# Tuning a minibinder against a bacterial pyrophosphokinase

The starting design is a 69-residue helical minibinder that lays its first and third helices against bacterial 2-amino-4-hydroxy-6-hydroxymethyldihydropteridine pyrophosphokinase, an enzyme of folate synthesis. All structures and binding outcomes here are computed predictions, not measurements.

Target: MRIFIGIGSNLGDRRKNIERVIEEIKHLNIIKVKKVSNLYETEPVGGPPQDKFLNGVIEIETSISPKILLALLKTIEEEMGRKPSDVKWGPRQIDLDILLFGDLVIDDFDLKIPHPLMHKRRFVIEPLSEIAPEVMHPVLNKSISELFSPLKSNEKQ

Starting binder: SEEERAFQKIVELARELEREGLVDAEVVRRIESLYARLQRAVREGRSVEELRRLVREGYRAIREALRKR

Modelled complex:
Amino acid sequence: MRIFIGIGSNLGDRRKNIERVIEEIKHLNIIKVKKVSNLYETEPVGGPPQDKFLNGVIEIETSISPKILLALLKTIEEEMGRKPSDVKWGPRQIDLDILLFGDLVIDDFDLKIPHPLMHKRRFVIEPLSEIAPEVMHPVLNKSISELFSPLKSNEKQ
Amino acid sequence: SEEERAFQKIVELARELEREGLVDAEVVRRIESLYARLQRAVREGRSVEELRRLVREGYRAIREALRKR
């Protein structure tokens, strides 16, 4: 079963934050990391540089349920989003999102799969199309490459 | 408290992992002991910083239990 996780950071050393989280995921005995996308930066017009995200997608394999995976990703977000800084308690942020979990469709209060906004977000669809363009969105019945096509023609990235 | 609610989710994750055979009972008992310490700290009016440190210990215990050797 193919499972895709979105990773994002918009504070501190964003690349190092993402790389550290991927390495910690690789060290878990219950998850195998299959593919890692390049990282992409969102450039909002007129926004300050610290509002820019760096985003990627990884493909994983695991035998744990979507509920357990979500709880585990939450623990990683909460534990690893912090690094020392000259500003005490300065904000650090890592976002981890379950994008797809095979063909499962889950719409629970605490867990929604496919991720409800993934198809509208170039910073999700672009890295996902890099590593899995052929994968089908189980609700929209479109491949990732088909979801990416209209986003490429829209220059508002 | 917010910290107690966060830790309850940690305990549930530990129990679910044990039911799946992914951690052993000793891990669950350790996490439940940390939760009891958190509940005591709440009753004693301990600082938010101390409560959050205990929650972080709970997150760490889960990750360490699942780490490759």

The binder's L13, E16, E20 and L22 cover target I30, I68 and A71. On helix 3, Y59 lies against target T75, E78 and E79, while R63 pairs with target E24 and E79. Binder residues 66–68 run along target residues 26–30.

Each step is compared with the template, meaning the best design so far. Swaps always refer to the binder.

## Step 1: I62M

I62, on helix 3, only grazes target L72. In the I62M variant, the interaction with the target is predicted to weaken. Methionine finds no lasting contact, so its flexibility may be a cost with no return.

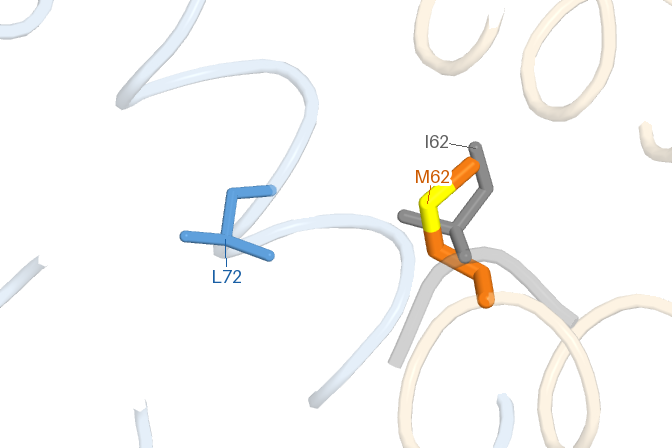
I62M beside target L72, with the old side chain gray, the new one orange and target residues blue. In every panel, a dashed line is a polar contact in that particular model; the text goes by what most predictions agree on, which may be fewer bonds.

## Step 2: L13M/R63A

L13, on helix 1, rests on target A71, and R63 forms salt bridges with target E24 and E79. Predicted recognition is poorer. The binder adopts a different pose, with M13 on target I68 and A63 on target A71 and L72. Losing the charge pairs may contribute, but the swaps cannot be separated.

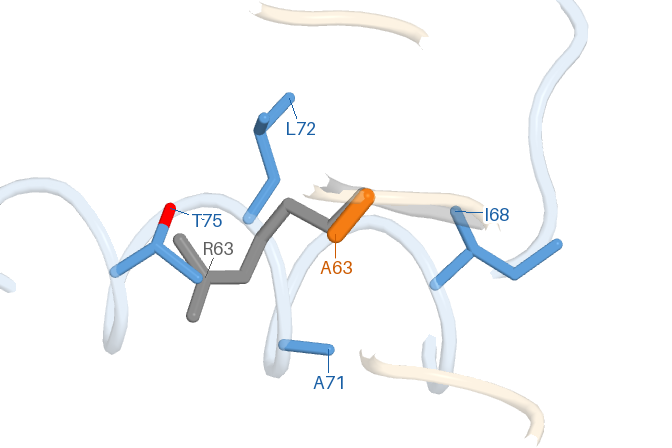
R63A with target I68, A71, L72 and T75, the old binder overlaid on the new pose.

## Step 3: L22Y

L22 sits in a loop against target I30. The predicted verdict on L22Y is stabilizing for binding. Tyrosine keeps that contact, reaches target I64 and hydrogen-bonds to target S63. A larger ring with a polar tip seems to suit this mixed surface, and L22Y joins the template.

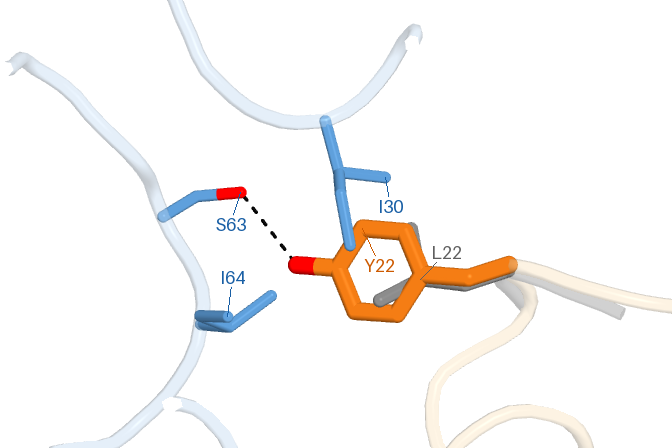
L22Y with target I30, S63 and I64.

## Step 4: R52E

R52, on helix 3, leans on target W89. The binding outlook for R52E is likely neutral. Glutamate only brushes target K88 and W89, suggesting that the arginine contact adds little. R52 stays.

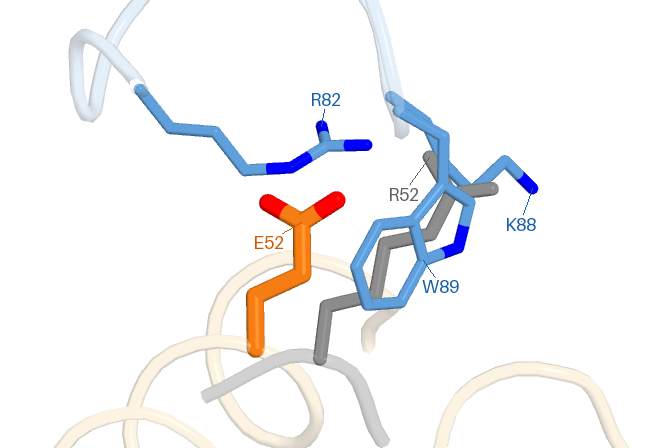
R52E with target R82, K88 and W89.

## Step 5: L13I

This swap changes only the branching of L13, the residue on target A71. The modelled interaction is greatly weakened. Isoleucine still meets A71, but binder Y59 loses target E79. Branching next to the backbone may disturb how the helices seat.

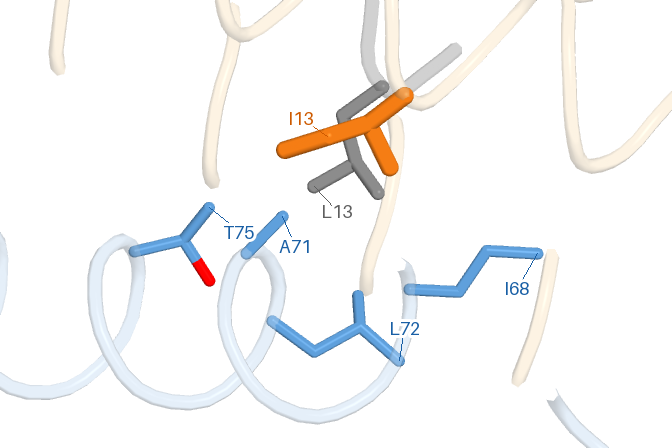
L13I with target I68, A71, L72 and T75.

## Step 6: V48I

V48, on helix 3, has no regular target partner. Recognition is predicted to remain intact. Isoleucine skims target V87 and binder R52 picks up target K88, apparently too peripheral to matter. The template keeps valine.

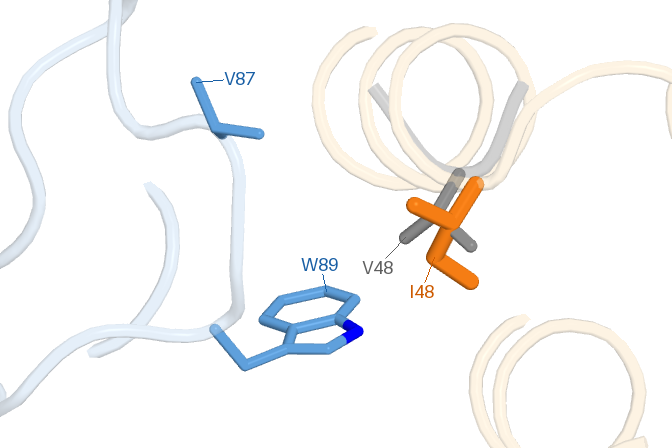
V48I with target V87 and W89.

## Step 7: L13V

Here L13, over target A71, becomes shorter. The computed verdict is strongly destabilizing for binding. Valine hardly reaches A71, although binder L17 now meets target I68. Like isoleucine, valine is beta-branched, which may fit poorly here.

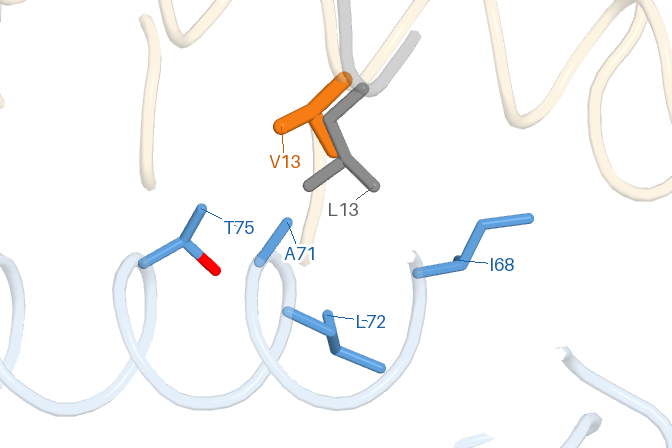
L13V with target I68, A71, L72 and T75.

## Step 8: L13V/R63Y

Valine again replaces L13 at target A71, while tyrosine replaces R63, the partner of target E24 and E79. The predicted binding outlook is strongly negative.

V13 touches target K67, I68 and A71, and binder E12 pairs with that lysine. Y63 hydrogen-bonds to target E24 and lies against L28, T75 and I76, but cannot form salt bridges. L13V already does badly alone, so we learn only that R63Y does not rescue it.

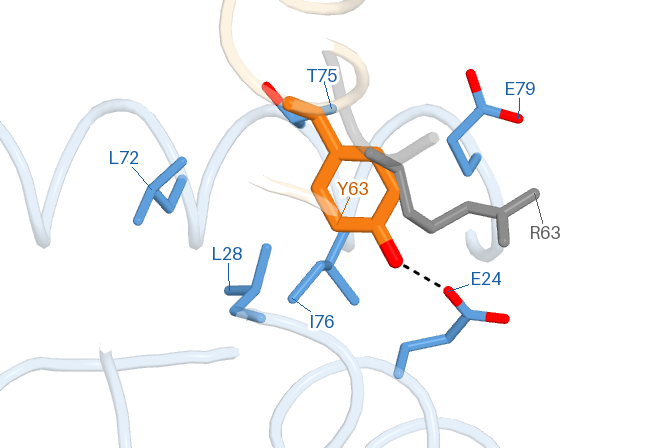
R63Y with target E24, L28, L72, T75, I76 and E79.

## Step 9: E49H/L66F

Both sites are on helix 3. E49 grazes target V87, while L66 contacts target I30 and L72 and hydrogen-bonds through its backbone to N29. The interaction is predicted to weaken.

H49 has no stable partner. F66 keeps the hydrogen bonds and target I30 but trades L72 for L28, and binder Y22 loses target I30. The ring may crowd this corner, though neither swap is tested alone.

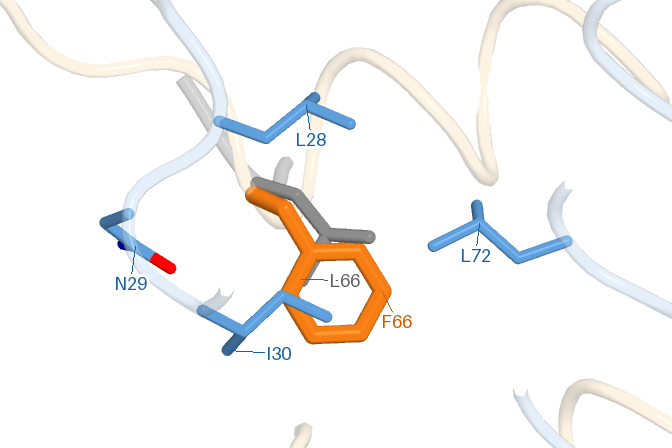
L66F with target L28, N29, I30 and L72.

## Step 10: L13Y/R60N

L13 rests on target A71, and R60, on helix 3, just reaches target E79. Modelled recognition is much poorer.

The pose shifts, with Y13 across target K67, I68 and A71 and N60 grazing T75. Binder Y59 leaves target E78 and E79 for A71, and binder R63 loses its bridge to target E24. Tyrosine's bulk could explain the displacement, but R60N may contribute.

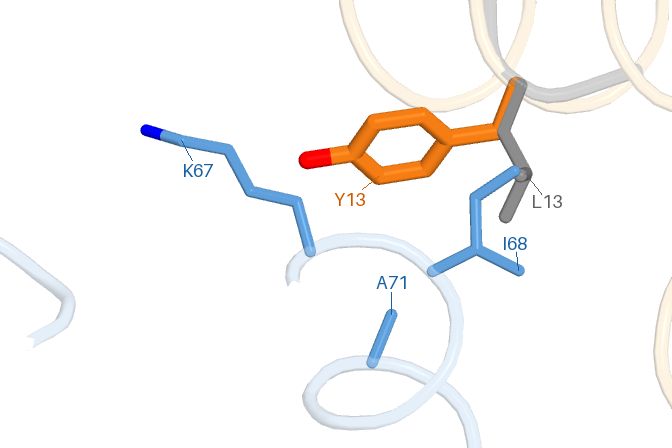
L13Y with target K67, I68 and A71, the old binder overlaid on the new pose.

## Step 11: E16H

E16, on helix 1, lies against target I68. The predicted verdict is destabilizing for binding. Histidine touches the same residue, so the contacts do not explain the drop.

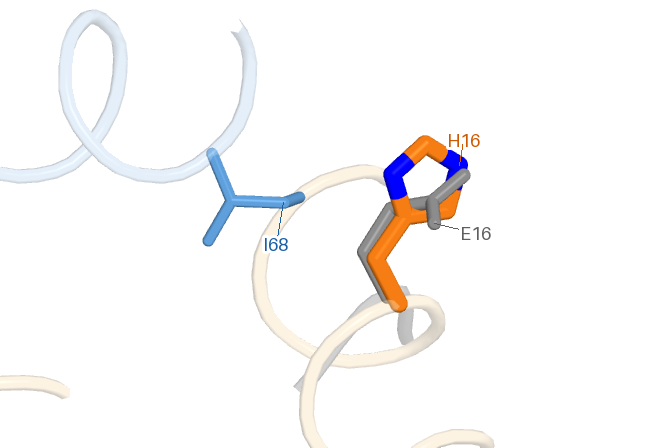
E16H with target I68.

## Step 12: R56Q

R56, on helix 3, makes glancing contact with target P84. The binding outlook for R56Q is likely positive. Glutamine hydrogen-bonds to the backbone of target E78, probably because its shorter side chain places a donor at the right distance. R56Q is carried forward.

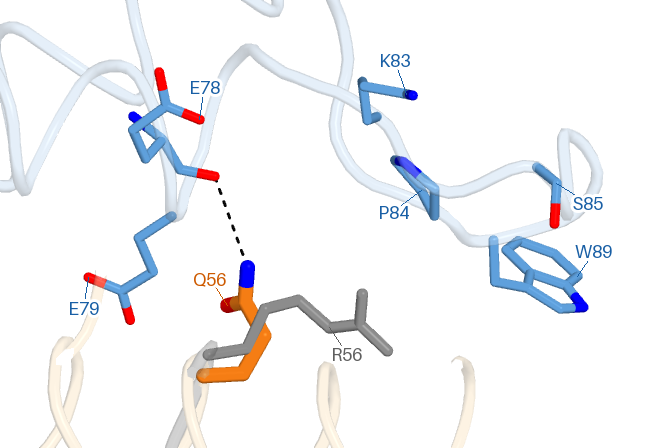
R56Q with target E78, E79, K83, P84, S85 and W89.

## Step 13: E2R/Y59G

E2, on helix 1, has no steady partner, while Y59 covers target T75, E78 and E79. The interaction is predicted to strengthen, and both swaps enter the template.

R2 reaches target W89, and G59 scarcely touches T75. Binder L13 gains target I68 and L72, and binder R60 pairs with target E79. The Y22 hydrogen bond to target S63 and the R67 bridge to target E24 are lost. Removing the ring may let the helices settle closer, but this step cannot divide the credit.

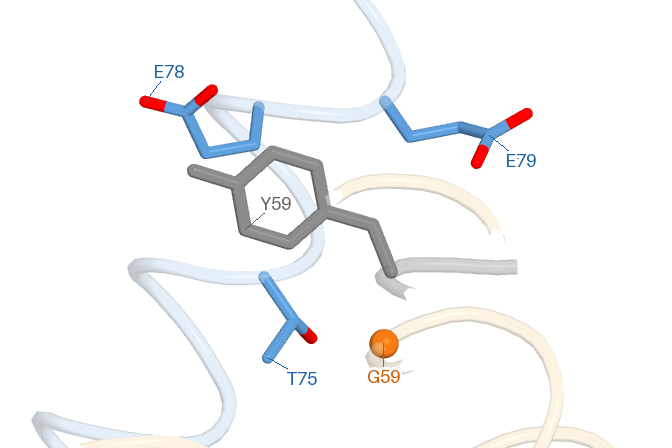
Y59G with target T75, E78 and E79.

## Step 14: L17M

L17, on helix 1, lightly touches target I30 and I68. Predicted recognition is intact. Methionine sits more fully on I68 and binder Y22 regains target S63, with no evident benefit. Leucine stays.

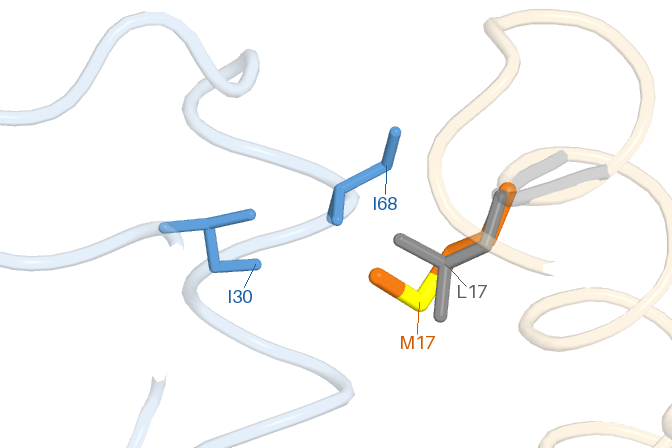
L17M with target I30 and I68.

## Step 15: L13P/R60K

L13 now contacts target I68, A71 and L72, and R60 pairs with target E79. The computed verdict is destabilizing for binding. Proline retains only A71 and lysine loses the salt bridge, although binder I62 and R63 gain packing on target L72 and T75, respectively. Either loss could matter, as could proline's strain on the helix.

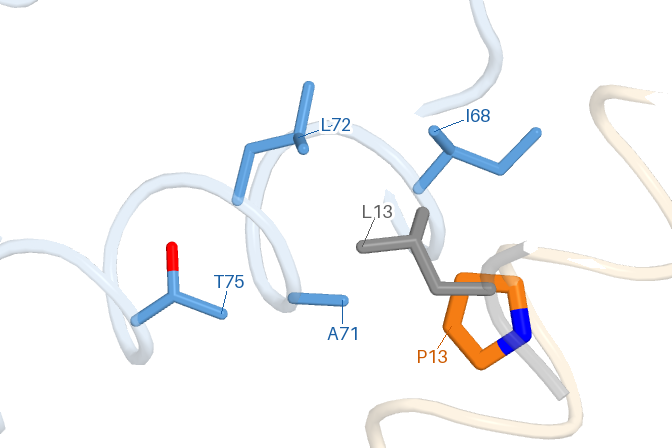
L13P with target I68, A71, L72 and T75.

## Step 16: L66D/R67V

L66 contacts target N29, I30 and L72, and the loop residue R67 lies against and hydrogen-bonds to target H27. The predicted binding outlook is strongly negative. No reliable pose emerges, so new contacts cannot be read. A charge in a greasy site is a plausible cause, but R67V is not ruled out.

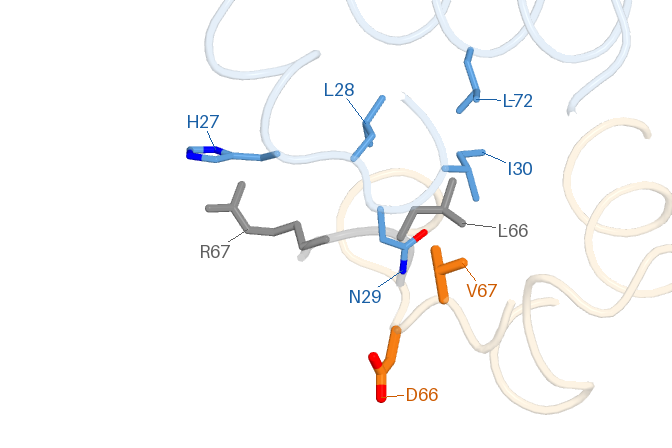
L66D/R67V with target H27, L28, N29, I30 and L72, the variant overlaid on the earlier pose.

## Step 17: R2N

R2 lies against target W89. The interaction is predicted to be preserved. Asparagine makes no lasting contact, so touching W89 looks dispensable, which points indirectly to Y59G as the useful swap in step 13. The template keeps R2.

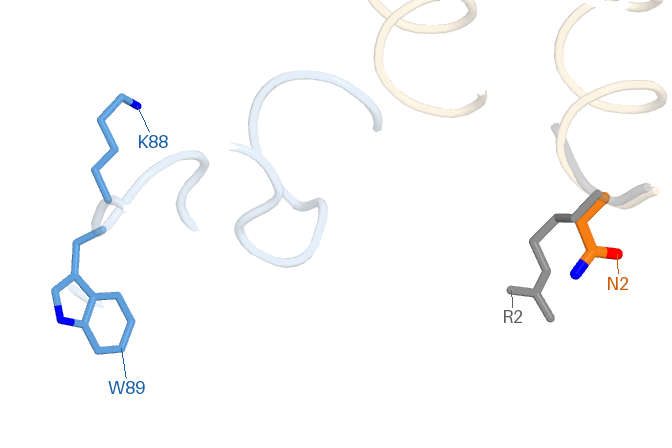
R2N with target K88 and W89.

## Step 18: R2A/R63K

R2 touches target W89. R63 bridges target E24 and E79, contacts L28 and I76, and hydrogen-bonds to T75. Predicted recognition is poorer.

A2 loses its contact. K63 keeps the salt bridges but loses the hydrogen bonds and target L28. Binder I10 and I62 gain target T75, while binder L13, Q56 and L66 lose target I68, E78 and L72, respectively. Since position 2 tolerates asparagine, the likelier cause is lysine's narrower hydrogen-bonding capacity.

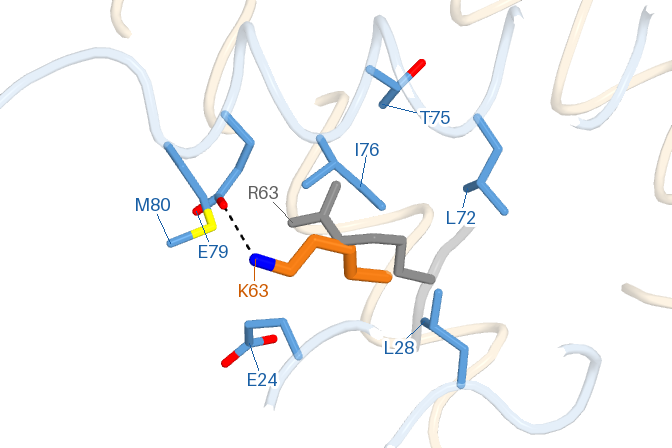
R63K with target E24, L28, L72, T75, I76, E79 and M80.

## Step 19: L66H

L66 lies against target I30 and L72, with its backbone bonded to N29. The modelled verdict is strongly destabilizing for binding. Histidine keeps I30 and the backbone-to-backbone bond but loses L72 and further bonding to N29, while binder Y22 regains target S63. A polar ring probably fits this hydrophobic spot poorly.

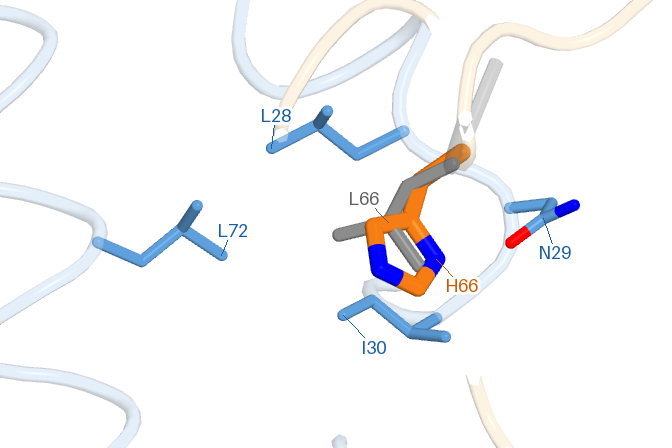
L66H with target L28, N29, I30 and L72.

## What this target wants

The best design is E2R/L22Y/R56Q/Y59G, from step 13. It is predicted to bind far better than the start, with a confidently modelled interface.

Final binder: SREERAFQKIVELARELEREGYVDAEVVRRIESLYARLQRAVREGRSVEELRRLVQEGGRAIREALRKR

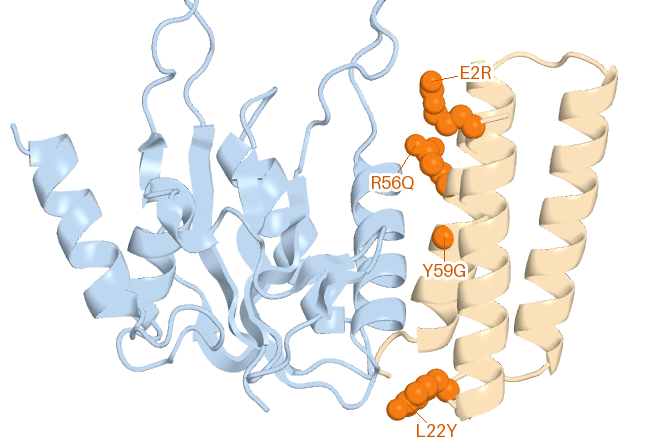
The final complex, with the target pale blue, the binder pale orange and changed side chains as orange spheres.

The predictions favor leucine at binder positions 13 and 66, covering the hydrophobic patch of target I30, I68, A71 and L72. Tyrosine at 22 extends that cover to target I64, and glutamate does better than histidine at 16. The binder's tail retains backbone hydrogen bonds to target H27 and N29.

On the polar side, they favor glutamine at binder position 56 for the target E78 backbone, and arginines at 60 and 63 facing target E79 and E24. Little bulk at 59 also seems preferred. The evidence for 59, 60 and 63 comes only from paired swaps.

The modelling argues against beta-branching at 13, methionine at 62, histidine at 66 and, less certainly, other rings or a charge at 13 or 66 where tried. Extra contacts around target V87 to W89 bring little predicted benefit.